How can a small helical protein grip a surface where oily side chains sit among charged and polar ones? That is the problem posed by this site on a YpoC family protein from Macrococcus. Covering nonpolar surface is generally favorable, but any polar group stripped of its water needs a new partner.

Target sequence: MNTRVKELEQILDVYSSERMLNSNEAKQLLDEYYHYILHLMNELNGVSHEKQVSSFTIKPLNYDERIQYINERKYHFMGYQQMKTMINELNKLIAVQHIKKKRQQ

Starting binder: MTIEEQFAALRRELEEIRRRYAGDPDALQRAVFRLQKRLAALLDAAGPDYDDDLDIFESARRAVQ

The two are predicted to dock like this:
């Protein structure tokens, strides 16, 4: 698990509990957290740099609707919770992919 | 319908969604996602006095894990 991501979640959980996710400080952290999702999507799909790619072939369930909602509500409790859920799902998908690659070696 | 009754209705709906879509992960995720959006809107309208009803969101997250 990424140490920076754990740090972001610790800070953002406090902002979320105080209903302060729309503060300027929280918005910067939420933007960073969102970009981490795109980073994980690139890793999962074998892309060498961060892009939004509408044709991602390996993705979490209902990704297209969920990422659209996240983009619309990034600075809100529900957008943040959806990002946390999606990062957890992405970490699991990447871990499974790595296990499969090791077994092929 | 009171705020309390609306939260109770969401709890019952989550239980029905979990039962109805237990064998269909994609349909389950879509139904839970729609419920989570409704919960968020209700929490925004109800304010912080209803933060204890956030456990509905956690139950919904676990349903799709």

Every structure and every effect on binding described here comes from computation, with no laboratory measurement behind it. Each variant makes a substitution in the incumbent, the best design so far, and replaces it only where stated. Target residues are always identified as such, and all others belong to the binder.

## Variant 1: K37R

Problem: What does K37R, exchanging one positive side chain for another in helix 2, do?

Solution: Predicted binding is essentially unchanged. Arg37 rests against target Tyr69, as lysine did, and adds a salt bridge to target Glu65. Meanwhile Gln36 leaves target Met78, and the Gly47 backbone loses its hydrogen bond to target Arg19. Gains and losses may cancel, and the starting design remains the incumbent.

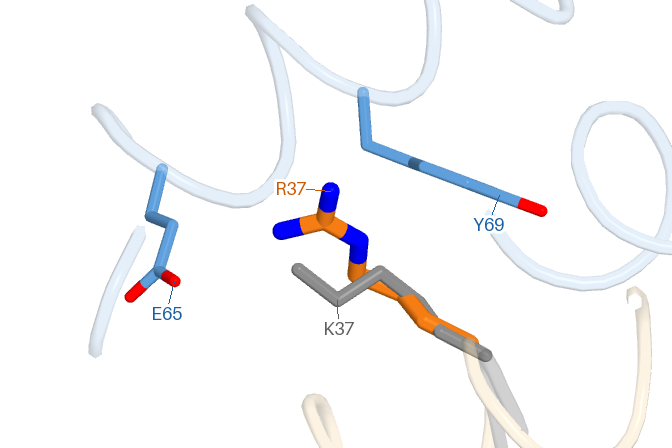
K37R near target Glu65 and Tyr69, with the old side chain gray, the new one orange and target residues blue. Only one of the repeated predictions is pictured each time, with dashes for its possible hydrogen bonds; the text goes by what most predictions agree on, which may be fewer bonds.

## Variant 2: R61Q

Problem: How does R61Q, removing a charge from helix 3, fare?

Solution: It is expected to help greatly and is carried forward. Arg61 only grazed target Thr85, whereas Gln61 settles against it and hydrogen-bonds to target Glu89. Phe57 also gains contact with target Gln82 and Thr85, although the same Gln36 and Gly47 contacts disappear as before. The shorter, neutral side chain probably lets helix 3 sit more snugly.

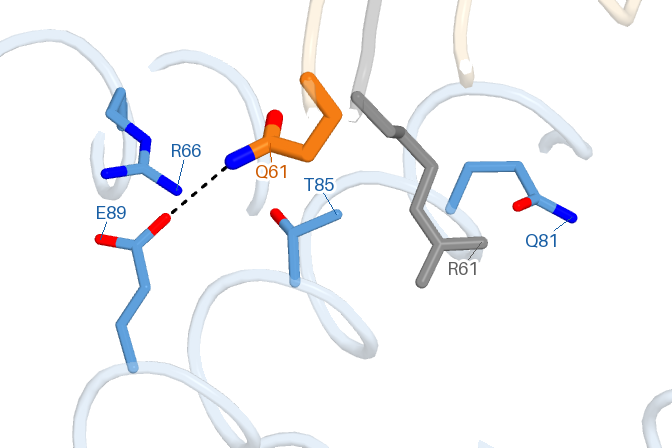
R61Q with target Arg66, Gln81, Thr85 and Glu89.

## Variant 3: L54Q

Problem: What follows from L54Q, which puts an amide in helix 3?

Solution: The modelled interface deteriorates sharply. Leu54 lay against target Phe77, but with glutamine no reliable bound arrangement emerges. A plausible reason is that the aromatic ring favors a hydrocarbon neighbor over one that needs hydrogen bonds.

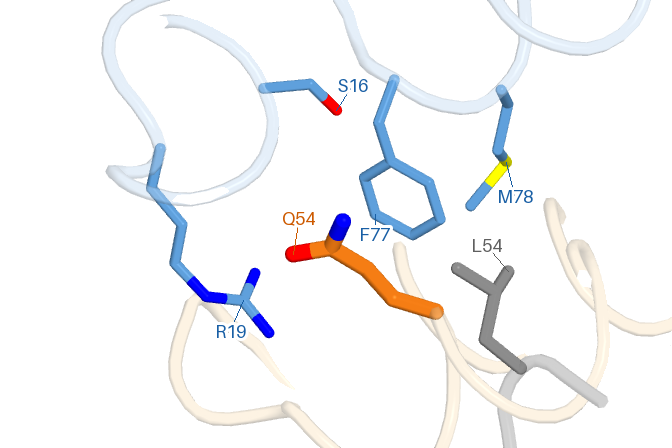
L54Q with target Ser16, Arg19, Phe77 and Met78.

## Variant 4: D51W

Problem: What is the effect of D51W, trading an acid for a large aromatic in helix 3?

Solution: The variant is predicted to bind worse. Asp51 formed a salt bridge with target Arg19, while Trp51 leans against that arginine and target Phe77. The added surface apparently does not repay the lost charge pairing.

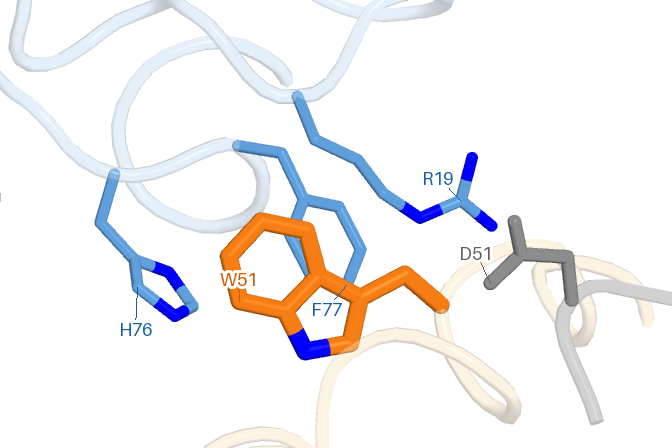
D51W with target Arg19, His76 and Phe77.

## Variant 5: A40G

Problem: What happens when A40G removes a methyl group from helix 2?

Solution: The modelled interface improves, making this the incumbent. Ala40 pressed against target Met78, which Gly40 only brushes. The contacts do not explain the gain, and glycine usually destabilizes helices. Extra room beside the methionine is one possibility.

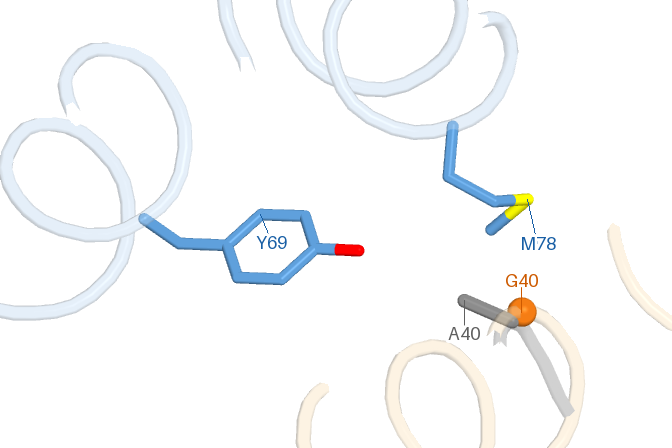
A40G with target Tyr69 and Met78.

## Variant 6: D53N

Problem: Does D53N, neutralizing an acid in helix 3, matter?

Solution: Predicted binding stays about level. Neither Asp53 nor Asn53 keeps in contact with the target, which suggests that this charge matters little to the interface. Leu54 moves closer to target Phe77 without evident benefit.

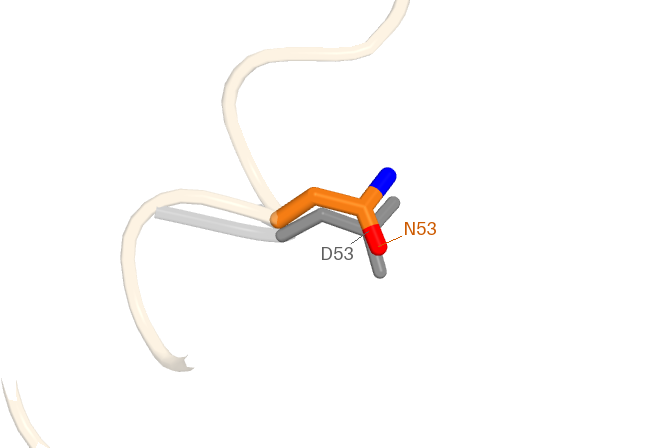
D53N, with no target residue close enough to be drawn.

## Variant 7: L54Q

Problem: How does L54Q behave now that Gly40 is present?

Solution: It is again expected to hurt badly. Leu54 here only skims target Phe77 and Met78, and Gln54 actually lies against Phe77. Leu43, Tyr50 and Phe57 pick up contacts, but Arg30 leaves target Asn62, Phe57 leaves target Gln82, and Asp44 loses its hydrogen bond to target His76. Both attempts suggest that a polar amide fits poorly here, even when it makes contact.

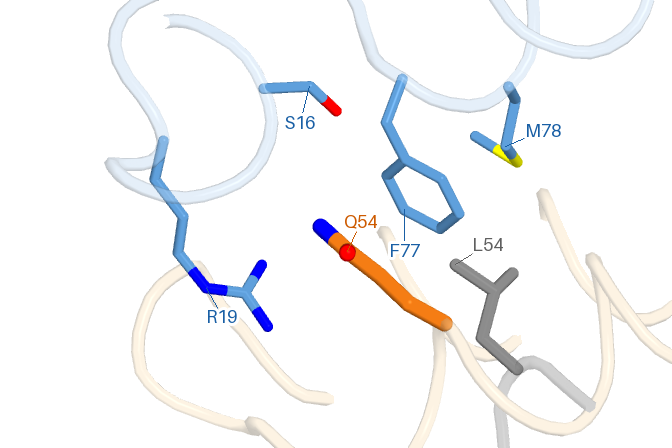
L54Q in the Gly40 design, with target Ser16, Arg19, Phe77 and Met78.

## Variant 8: Q36R

Problem: What comes of Q36R, adding length and charge in helix 2?

Solution: The variant is predicted to bind much worse. Gln36 hydrogen-bonded to target Gln82, whereas Arg36 hovers near target Tyr69, Met78, Gln81 and Gln82 without engaging them firmly. Leu54 nears target Phe77, but Phe57 loses target Gln82 and Thr85. Arginine probably crowds a spot that offers it no acidic partner.

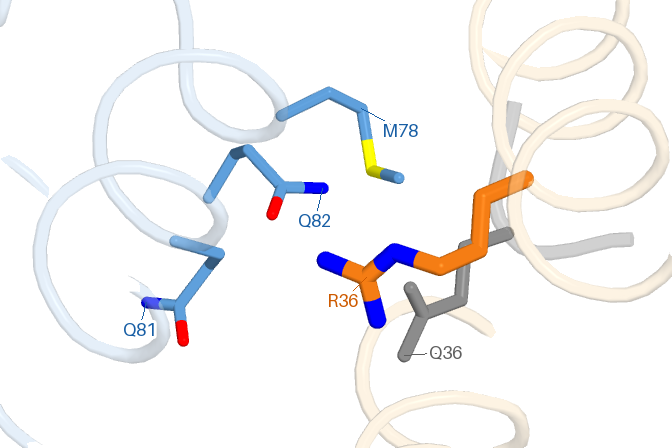
Q36R with target Met78, Gln81 and Gln82.

## Variant 9: P48M

Problem: How does the loop between helices 2 and 3 respond to P48M?

Solution: The substitution is expected to hurt severely. Pro48 made only glancing contact with target Arg19, yet the methionine variant cannot be placed on the target with confidence. So light a contact hardly explains this. Proline's ring restricts the backbone and may hold the loop in shape.

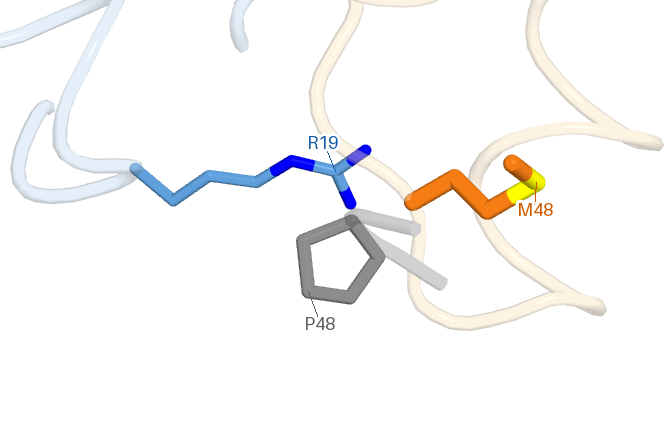
P48M near target Arg19, with the variant laid onto the earlier design's pose.

## Variant 10: P25L

Problem: And what about P25L, at the start of helix 2?

Solution: The modelled interface deteriorates greatly. Pro25 was just within reach of target Leu61, and with leucine the binding mode becomes uncertain. Proline often suits the first turn of a helix, so the cause may lie in the binder's own geometry.

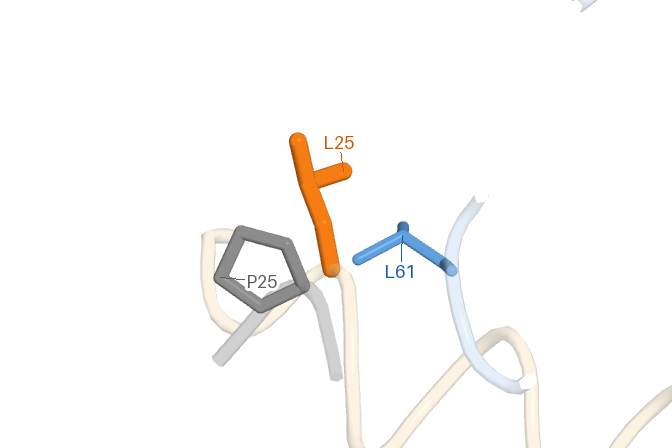
P25L with target Leu61.

## Variant 11: D51W

Problem: What does D51W do in the Gly40 background?

Solution: This time it is predicted to bind far worse. Tryptophan again trades the salt bridge to target Arg19 for nonpolar contact with that residue and target Phe77, which Leu54 now also meets. The repeat strengthens the inference that this position needs its negative charge.

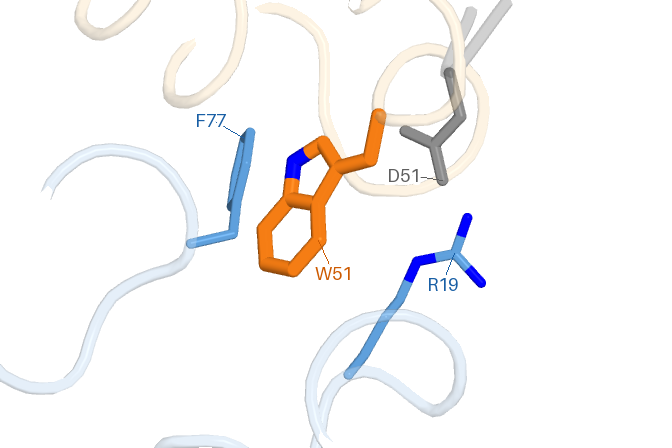
D51W in the Gly40 design, with target Arg19 and Phe77.

## Variant 12: L43N

Problem: What results from L43N, placing a small polar group late in helix 2?

Solution: It is expected to hurt a great deal. Leu43 sat against target Phe77, which Asn43 scarcely reaches. Leu39 gains contact with target Met78 and the Pro48 backbone hydrogen-bonds to target Arg19, but neither seems to make up for the lost hydrophobic cover.

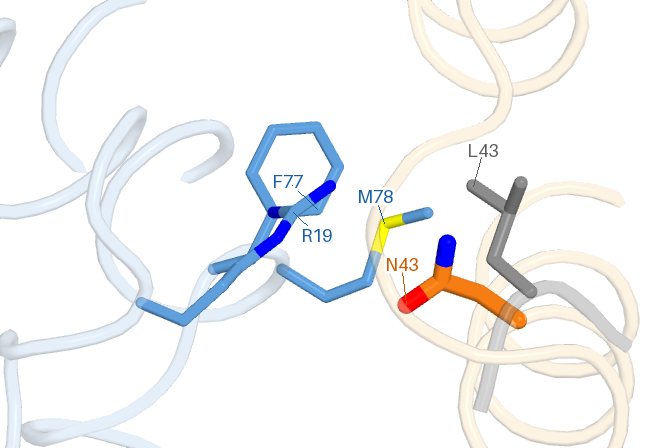
L43N with target Arg19, Phe77 and Met78.

## Variant 13: F33Y

Problem: What difference does the hydroxyl added to helix 2 by F33Y make?

Solution: Predicted binding becomes far worse. Phe33 nestled among target Glu65, Arg66, Tyr69 and Gln82, while the tyrosine variant yields no trustworthy complex. The pocket may lack either the room or a well-placed partner for the hydroxyl.

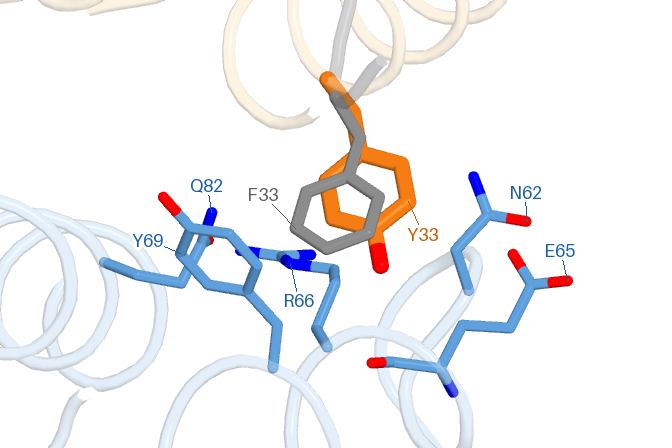
F33Y with target Asn62, Glu65, Arg66, Tyr69 and Gln82.

## Variant 14: A60S

Problem: How does a hydroxyl fare in helix 3, through A60S?

Solution: It is expected to be roughly neutral. Neither Ala60 nor Ser60 has a lasting contact with the target, which probably explains the tolerance. Leu39 gains target Met78 while Phe57 loses target Gln82 and Thr85.

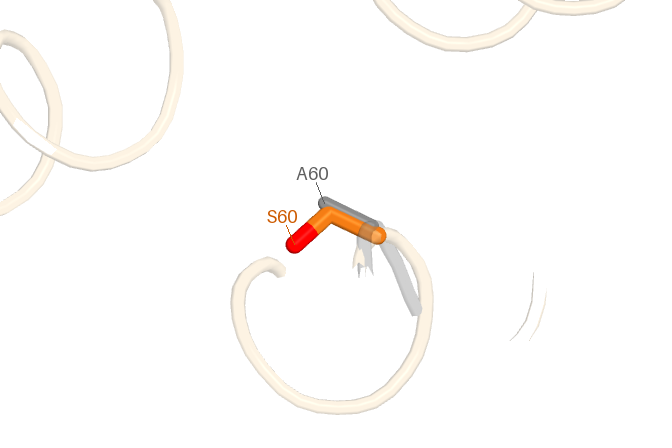
A60S, with no target residue near enough to be shown.

## Variant 15: Q61L

Problem: What happens when Q61L makes this helix 3 position nonpolar?

Solution: The modelled interface deteriorates markedly. Glutamine's contact with target Thr85 and hydrogen bond to target Glu89 vanish, and leucine finds no stable partner. The binder shifts, bringing Gln36 to target Met78 and Leu54 to target Phe77 but pulling Phe57 off target Met78, Gln81 and Gln82. Since arginine was also inferior, a neutral, polar side chain seems to fit best.

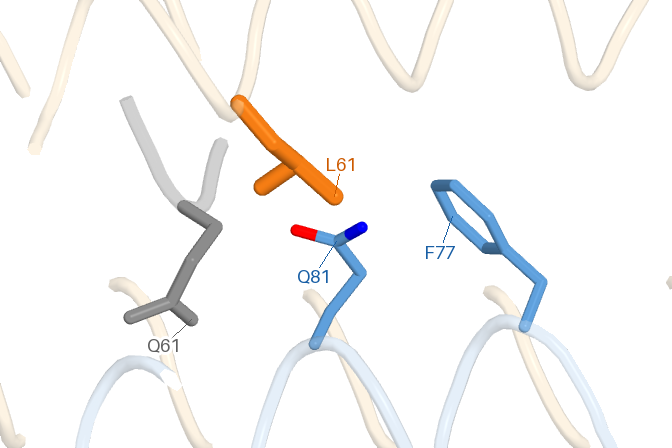
Q61L with target Phe77 and Gln81, the old binder laid onto the new pose.

## Variant 16: D26A

Problem: What does D26A, removing an acid early in helix 2, change?

Solution: Predicted binding hardly moves. Asp26 brushed target Leu61 and Asn62, and Ala26 brushes only the former. Arg34 and Lys37 form salt bridges with target Glu65, yet these bring no net gain, perhaps because water competes well for exposed charges.

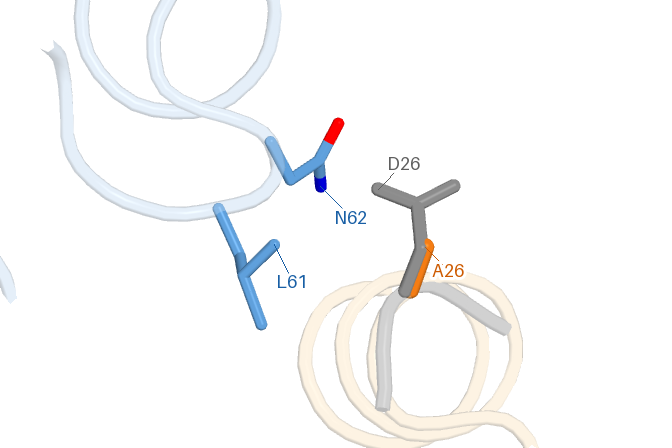
D26A with target Leu61 and Asn62.

## Variant 17: F57Y

Problem: How does the ring in helix 3 take to F57Y?

Solution: The variant is predicted to bind worse. Phe57 lay against target Met78, Gln81, Gln82 and Thr85. Tyr57 keeps Met78 and Gln81, and hydrogen-bonds to the target backbone at Gln81 and Gln82 and to the Gln82 and Thr85 side chains. However, Gln36 loses its own bond to target Gln82. The new bonds may not cover that loss and the cost of burying a hydroxyl.

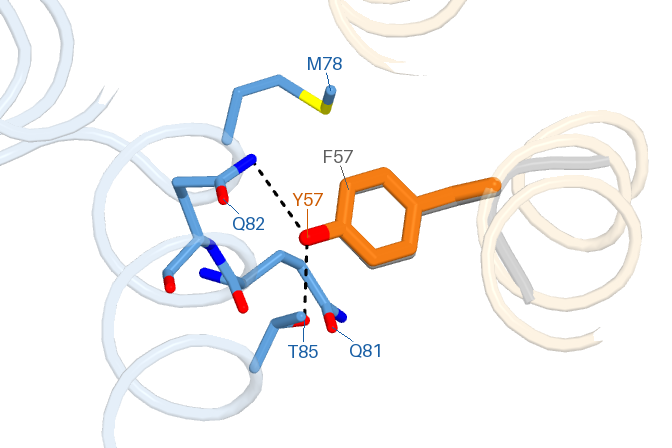
F57Y with target Met78, Gln81, Gln82 and Thr85.

## Variant 18: K37I

Problem: What does K37I, putting a branched hydrocarbon in helix 2, do?

Solution: It is expected to help, and it becomes the incumbent. Ile37 rests against target Tyr69, as lysine did, and Arg34 gains a salt bridge to target Glu65. That bridge also appeared with D26A without benefit, and arginine at 37 gave no advantage. The likelier explanation is that an uncharged side chain covers the tyrosine ring more favorably.

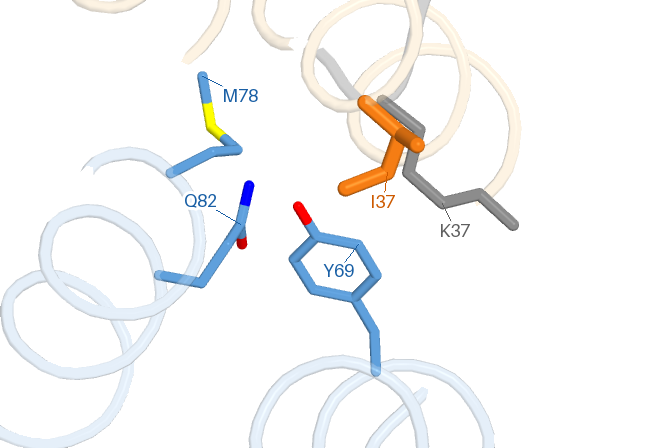
K37I with target Tyr69, Met78 and Gln82.

## Variant 19: D26A

Problem: How does D26A behave alongside Ile37?

Solution: The modelled interface is about as good as before, and the incumbent stands. Aspartate and alanine both merely skim target Leu61, consistent with a peripheral position.

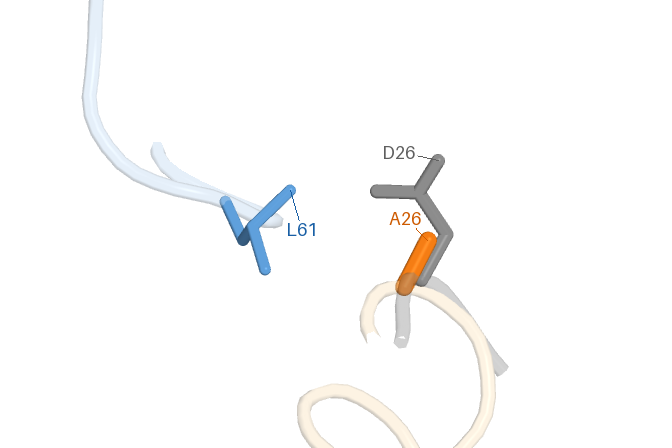
D26A in the Ile37 design, with target Leu61.

## What the target wants

The best design overall is A40G+K37I+R61Q. It is predicted to bind far better than the starting design, with a confidently modelled interface.

Final binder: MTIEEQFAALRRELEEIRRRYAGDPDALQRAVFRLQIRLGALLDAAGPDYDDDLDIFESAQRAVQ

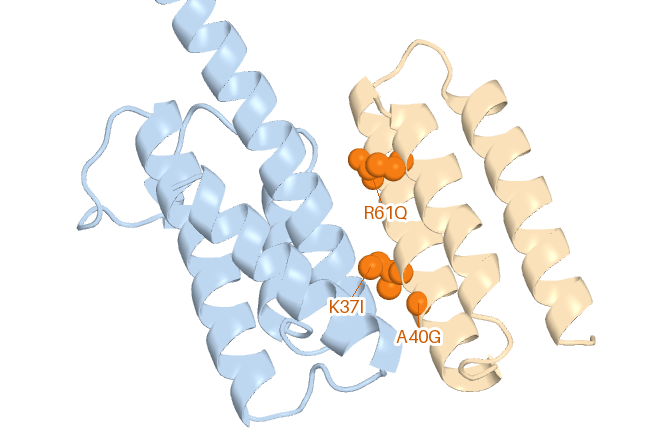
The whole final complex, with the target pale blue, the binder pale orange and side chains that differ from the start as orange spheres.

The predictions favor hydrophobic side chains on the target's rings and methionine: Phe33 and Ile37 against target Tyr69, Leu43 and Leu54 around target Phe77, and Phe57 against target Met78, Gln81 and Thr85. Beside the methionine, they prefer glycine to alanine at position 40.

Among polar groups, they favor Asp51 opposite target Arg19, Gln36 bonding to target Gln82, and Gln61 against target Thr85, though the final model does not retain the bond to target Glu89. Gln29, Arg30, Arg34 and Asp44 also meet the target but were never varied. Positions 26, 53 and 60 tolerate the small changes tried.

The predictions argue against tyrosine at 33 or 57, amides at 43 or 54, arginine at 36, tryptophan at 51, arginine or leucine at 61, and the replacements tried for Pro25 and Pro48. On this target, an extra salt bridge or hydrogen bond is not by itself a reason to expect tighter binding.